Fitting a nanobody to phosphopantetheine adenylyltransferase

A helical surface that mixes hydrophobic and charged side chains poses a double problem: a binder has to cover the oily patches while giving nearby polar groups a partner or access to water. The target here, bacterial phosphopantetheine adenylyltransferase, presents such a surface to a nanobody. All structures and binding outcomes below are computed, not measured.

Target sequence: MSTAVFPGSFDPVTTGHVDLIRRASRMFDRLVVGVLVNSAKQPLFSKEERVAMLREITADQDNIEVSSFEGLLVDFVKEQHADAIVRGLRTPGDFEYELPLAQANHKLSVQADTIFLASAPEYSYISSSAVRELLRYQADISGYVPETVLRYMREHGVVSN

Starting nanobody: DVQLVESGGGLVQAGGSLRVSCAASGRTFSIYLVGWFRQAPGKEREFVAAITWILGRTYYADSVKGRFTISRDSAKNTVYLQMNSLKPEDTAVYYCAAAEKVSASRLRLPSFYDYWGQGTQVTVSS

A model of the two together, with the target as the first chain:
């Protein structure tokens, strides 16, 4: 039984995240989406909101689990008995950032092997950071987040109609 | 724990409409899914509709699709089932149920749900 972890803050979850999560879930018997808690800044959504959104978005695939964690990713990987960490690459800059982190994680635990999955080109400019920046300027975020998440944002005053 | 209380049942003529409500109280922050089931005399409990709590994704039994609409009001911790174009075969006790988990493949199963209401009678006369 193969298990992978797909970690992130998911604040908010994006269409790029969902694409990668669904593709990764088809490569492993079990996929654990790990919601990292304890960001240094005030999050857009609470831990409970982020976990619930991911669980509801992935409800159609029973091999996807969602769990939150604090602290080191390698400890979470060990706790979940995972065989791999899956990360997405949108741009060459992502690789420059992600490779040293993957090497450091592997040095901390030989079981923490990182597999990179290339994002589809249409998601190359989509990130949680981009969403939060566009929100600061009340710009349109259609296509950046799942439509159900966008509706939630509208209902809760995060986005103007 | 979570308590569920249904209301809004009654007698209605065929072709009519009725709205039933499910009010949740207690540890409602742990709920991810709310469903409606119904049970006619001598029959097993049957799935009607379900809604996810945060994002409001909806699921319907084929027999009610297009006639029933499930919705929620998270500020009031209440789920509604709007039942239109009612038929005599819709006559049943309607139960509200809630789960601390969500699964599109298992949400139609009564065993998937952790909490149940007492039910409200809906009777559709011909």

Residues are numbered sequentially along each chain, not by an antibody scheme. In the starting model, I54 and L55 of the binder's CDR2 loop cover target A52, M53, I57, T148, V149 and Y152, while binder T52 and the loop's backbone hydrogen-bond to target E56. Y32 in CDR1 rests against target A52 and R55, and CDR3 runs along target A59, D60 and D62.

1. I54→V + A104→V gives higher predicted affinity than the starting design. In CDR2, V54 gives up isoleucine's contact with target M53 but still meets target A52 and Y152 and keeps its backbone hydrogen bond to target E56. In CDR3, V104 retains the backbone pairing with target A59 and the contact with target D60, and now also packs against A59. The extra packing may help, though neither edit is tested alone. Both are carried forward.

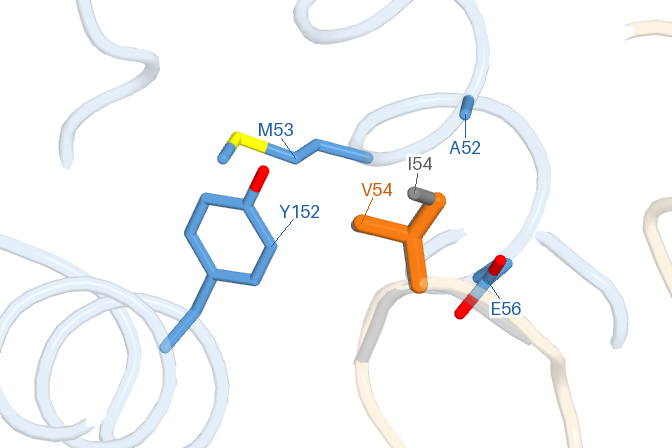
I54→V beside target A52, M53, E56 and Y152, with the old side chain in gray, the new one in orange and target residues in blue. The close-ups each come from a single predicted structure, whose polar contacts are dashed; some don't hold up in repeat predictions, and the text doesn't count them.

2. With V54→R + V104→K, predicted affinity is far lower than for the best design so far. The valines lie against target A52 and Y152 and against target A59 and D60, respectively, and the variant cannot be placed reliably on the target. Long, charged side chains probably fit these close contacts poorly, even with an acidic residue nearby. Both valines stay.

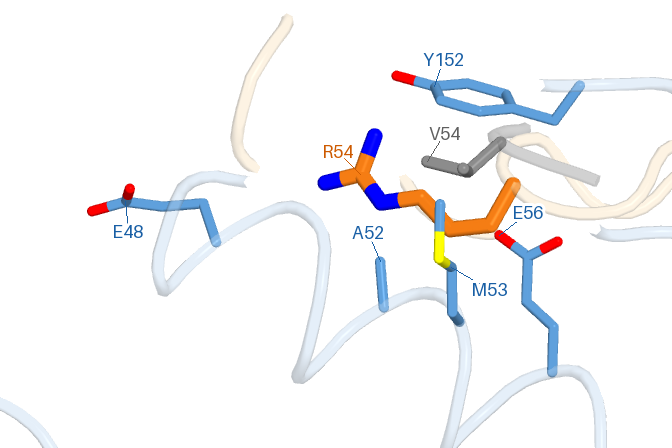
V54→R laid onto the earlier design's pose, near target E48, A52, M53, E56 and Y152.

3. R57→S + V104→K + F112→H also lowers predicted affinity sharply. Before the edits, binder R57 hydrogen-bonds to the backbone of target E56 and I57 and leans on target T148, while F112 in CDR3 has no lasting contact. Afterward, the model finds no convincing bound arrangement. Lysine at binder position 104 is shared with the previous variant, which makes it a suspect without isolating it. The edits are dropped.

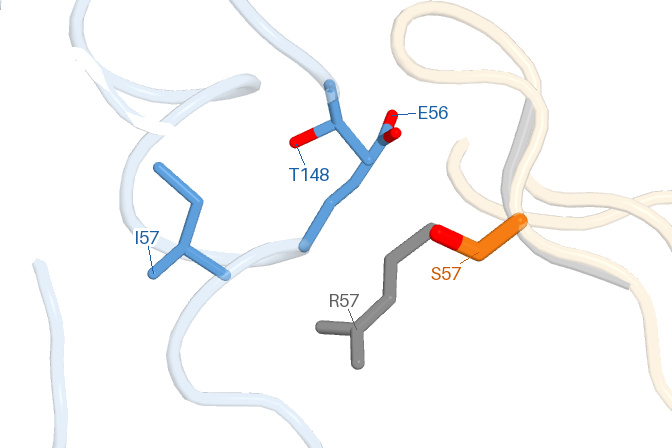
R57→S superimposed on the earlier design's pose, with target E56, I57 and T148.

4. The CDR3 edits E100→R + K101→D + D114→N raise predicted affinity and are kept. None of the old residues touches the target consistently. R100 and D101 only graze target R55, and N114 still has no stable contact. Meanwhile, binder R57 loses its hydrogen bond to the backbone of target I57, and framework R72 loses its salt bridge to target E155. The contacts do not explain the gain, although a change in the loop's shape or charge distribution might.

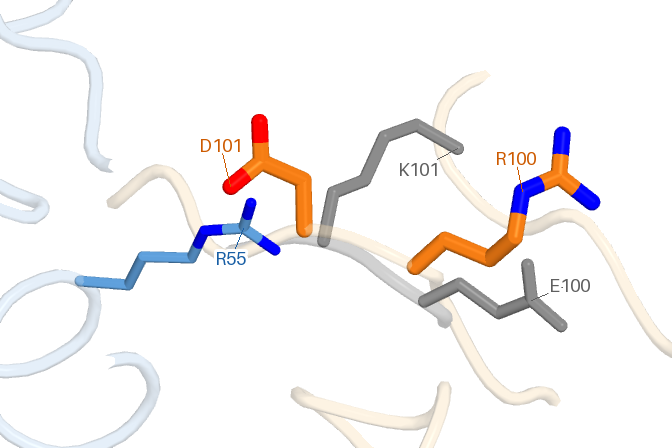
E100→R + K101→D, shown with target R55.

5. G56→L + R57→I brings higher predicted affinity again and becomes the best design so far. In CDR2, G56 only brushes target E56 and R151, whereas L56 makes a backbone hydrogen bond to R151. Binder I57 gives up arginine's hydrogen bond to the backbone of target E56 and nestles against that residue instead, keeping contact with target T148. A compact hydrophobic side chain may suit this edge of the patch, but the gain belongs to the pair.

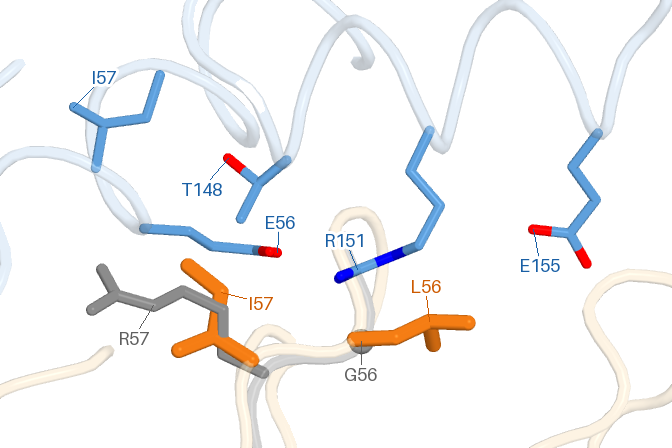
G56→L + R57→I among target E56, I57, T148, R151 and E155.

6. F29→S + S30→I + L56→G leaves predicted affinity about the same. The CDR1 positions 29 and 30 have no persistent contact before or after. G56 keeps the backbone hydrogen bond to target R151, and the salt bridge from binder R72 to target E155 returns. The bond to R151 therefore does not require leucine, which hints that binder I57 matters more in the previous gain. The best design so far is unchanged and retains L56.

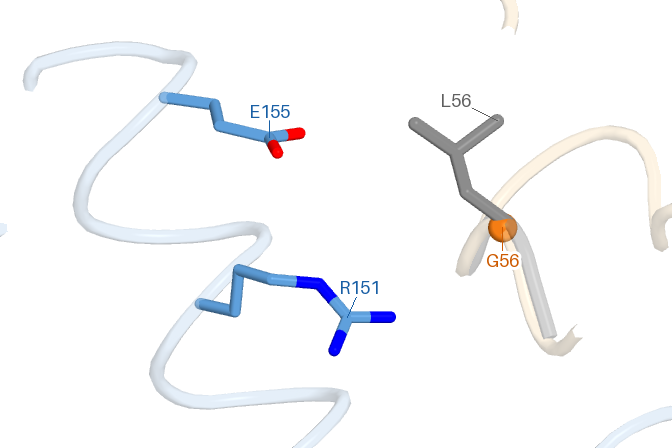
L56→G next to target R151 and E155.

7. For Y32→Q + L55→R + I57→Q, predicted affinity is far lower. Binder Y32 supplies packing and a hydrogen bond to target R55. Binder L55 sits between helices, among target M53, E56, I57, T148, V149 and Y152, with binder I57 alongside. The variant has no trustworthy bound structure. Putting a charge into that largely nonpolar groove is a plausible cause, though the other edits also remove hydrophobic surface. None is kept.

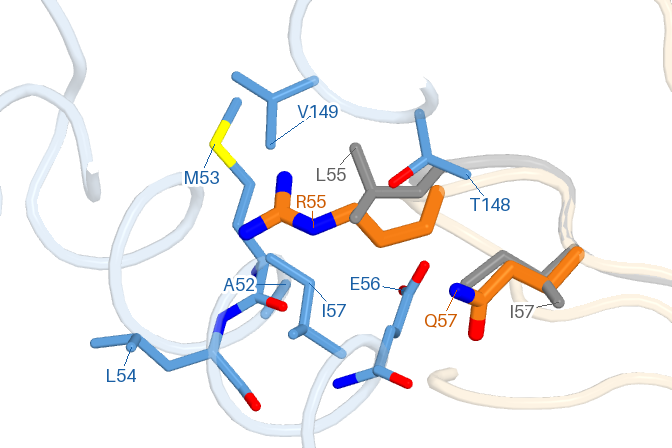
Binder L55→R + I57→Q overlaid on the earlier design's pose, with target residues including M53, I57, T148 and V149.

8. L55→F + D101→G + S105→I yields much lower predicted affinity and is set aside. F55 reaches the same target residues as leucine, but binder I57 loses its packing against target E56 and T148, and binder V102 loses contact with E56. In CDR3, G101 no longer grazes target R55, and I105 trades serine's hydrogen bond to target D62 for a faint touch. New contacts, including a salt bridge from binder R106 to D62, do not compensate. The bulky ring may displace its neighbors, and the lost hydrogen bond may add to the cost.

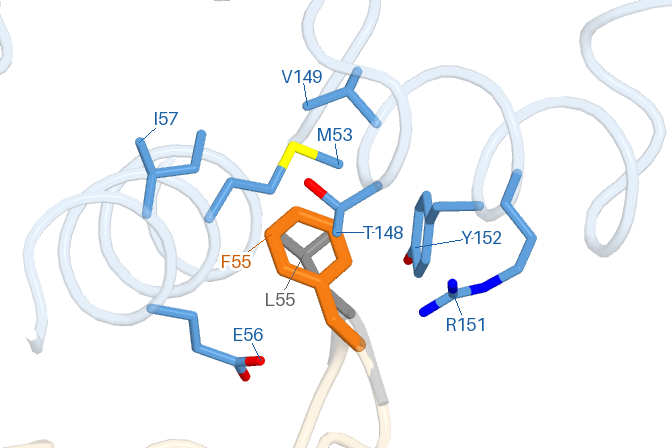
L55→F amid target M53, E56, I57, T148, V149, R151 and Y152.

9. Predicted affinity is lower with L55→M + L56→N. M55 keeps leucine's partners, while N56 loses the backbone bond to target R151 and only skims target E56, R151 and E155. Binder V102 stops packing against target R55 and E56, although binder Y32 gains contact with target V51 and binder R100 gains a backbone bond to target R55. Flexible methionine may fill the groove less snugly, but the effects cannot be separated. Both leucines remain.

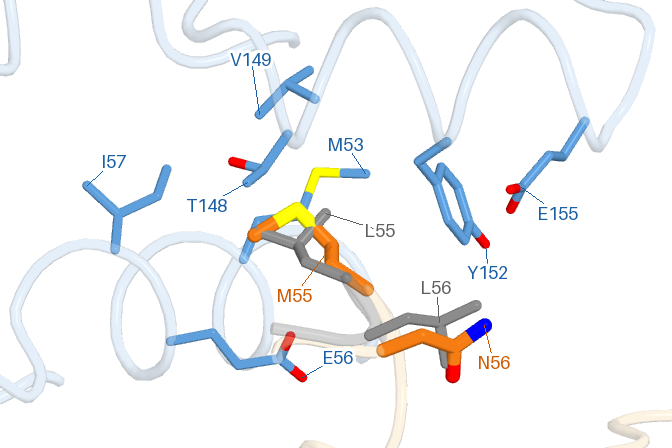
L55→M + L56→N with target residues including M53, E56, Y152 and E155.

10. L55→Q + S103→D + S105→N sends predicted affinity far lower, so the variant is discarded. Binder L55 fills the groove and both CDR3 serines hydrogen-bond to target D62, but after the edits no dependable complex emerges. Glutamine would put a polar amide among hydrophobic groups, and D103 would bring a negative charge up to the target's aspartate. Either could be costly.

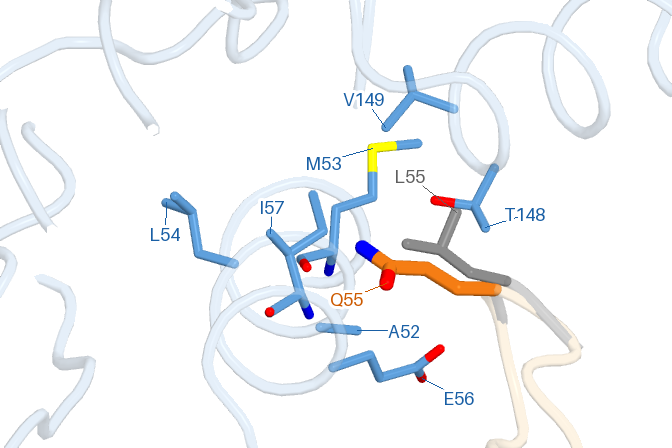
L55→Q placed on the earlier design's pose, near target M53, E56, I57, T148 and V149.

11. T52→V + V104→N likewise gives far lower predicted affinity. The binder's placement becomes uncertain, so only the old contacts offer clues. Valine resembles threonine in shape but lacks the hydroxyl with which binder T52 bonds to target E56. Asparagine puts a polar group where binder V104 rests against target A59 and D60. One edit removes polarity and the other adds it, each perhaps where it is least tolerated. Neither is retained.

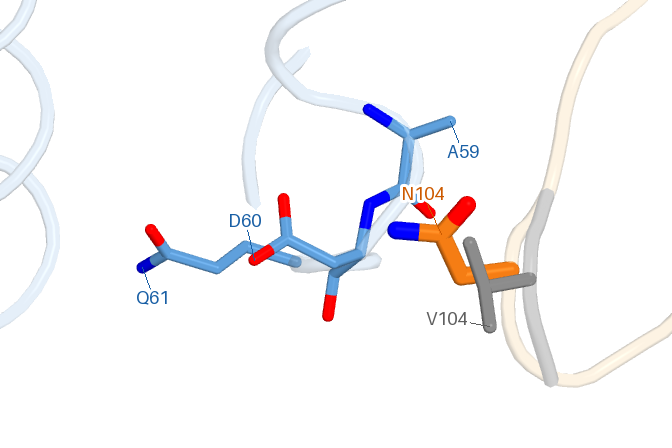
V104→N laid over the earlier design's pose, beside target A59, D60 and Q61.

12. After W53→L + L55→I, predicted affinity is much lower. In CDR2, W53 has only marginal contact with target E56, and L53 makes a backbone hydrogen bond to it. I55 keeps all of leucine's partners, while binder V102 loses its packing against target R55 and E56. These modest changes do not readily explain so large a drop. Isoleucine's branching near the backbone may fit poorly, or tryptophan may support the loop's shape. The best design so far stands.

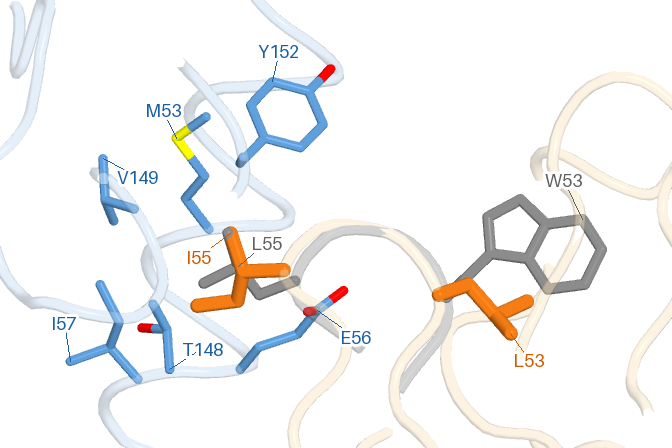
W53→L + L55→I facing target M53, E56, I57, T148, V149 and Y152.

13. W53→R + I57→T lowers predicted affinity and is not carried forward. R53 forms a backbone hydrogen bond to target E56, but T57 lacks isoleucine's steady contact with target E56 and T148. Binder Y32 also loses its hydrogen bond to target R55. These losses may outweigh the contacts gained elsewhere, such as binder Y32 with target V51 and binder V54 with target M53.

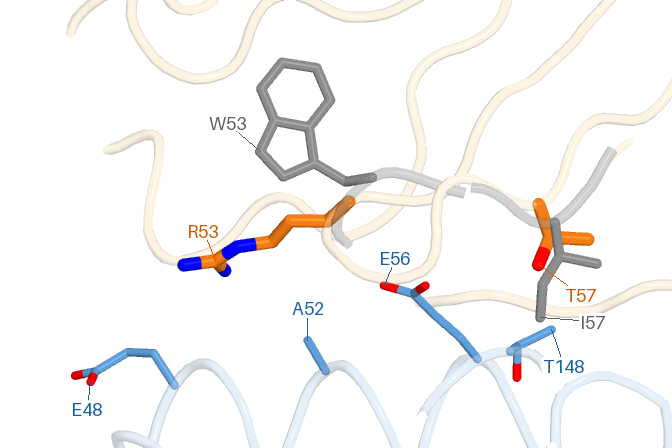
W53→R + I57→T near target E48, A52, E56 and T148.

14. The pair Y32→R + L55→Q has far lower predicted affinity and is dropped. No credible binding geometry is found. Arginine would replace the ring lying on target A52 and R55 with a positive charge beside the target's own arginine, and glutamine would again put an amide in leucine's groove. Every polar replacement of binder L55 so far accompanies a large loss, though always alongside other edits.

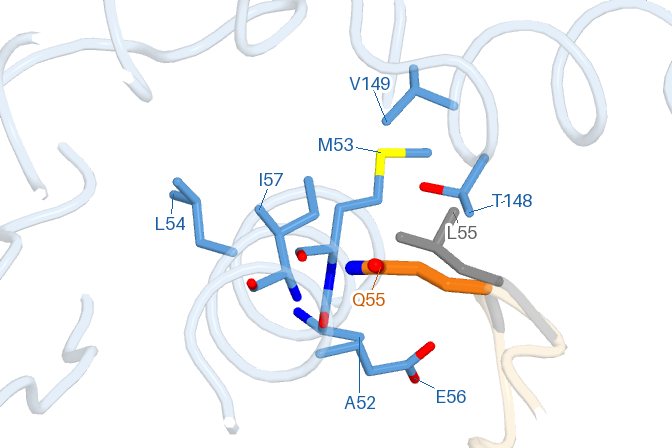
L55→Q mapped onto the earlier design's pose, with target residues including A52, M53, I57 and V149.

15. V102→M + S105→R results in lower predicted affinity. In CDR3, V102 touches target R55, E56 and A59, whereas M102 keeps only A59. R105 replaces serine's hydrogen bond to target D62 with a salt bridge. An exposed charge pair often gains little over contact with water, so it may fail to repay the lost packing. Neither edit is adopted.

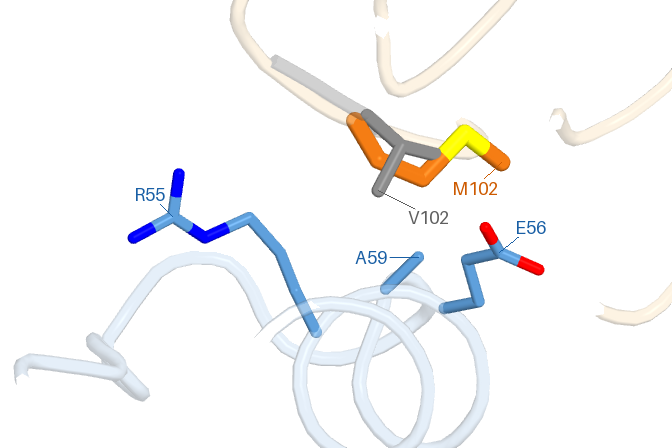
V102→M alongside target R55, E56 and A59.

The best design overall is variant 5, which carries I54→V + G56→L + R57→I + E100→R + K101→D + A104→V + D114→N. Its predicted affinity is far higher than that of the starting nanobody, and its interface is modelled with confidence.

Final nanobody: DVQLVESGGGLVQAGGSLRVSCAASGRTFSIYLVGWFRQAPGKEREFVAAITWVLLITYYADSVKGRFTISRDSAKNTVYLQMNSLKPEDTAVYYCAAARDVSVSRLRLPSFYNYWGQGTQVTVSS

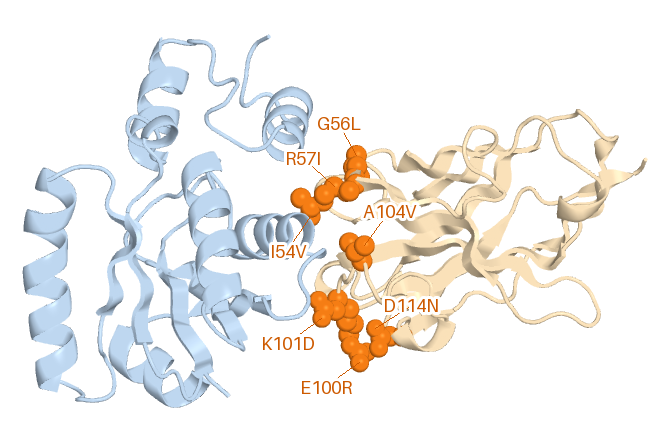
The final complex, with the target in pale blue, the binder in pale orange and side chains that differ from the start as orange spheres.

Against this target, the predictions favor a hydrophobic CDR2 centered on binder L55, in the groove lined by target M53, I57, T148, V149 and Y152. Compact aliphatic side chains flank it at binder positions 54 and 57, while position 56 bonds through its backbone and appears to accept leucine or glycine. In CDR3, valines at 102 and 104 are favored along the target surface from R55 to D60. The R100, D101 and N114 combination is also favored, for reasons the contacts leave open.

The target's charged groups are best met, in these models, by neutral hydroxyl-bearing side chains: binder Y32 for target R55, binder T52 for target E56, and binder S103 and S105 for target D62. The predictions disfavor variants that remove these partners or put charged or amide side chains at binder positions 55 and 104. Even variants with phenylalanine, methionine or isoleucine at 55 have lower predicted affinity. Because the edits come in groups, each preference is an inference, but together they favor closely fitted aliphatic packing bordered by well-placed hydrogen bonds.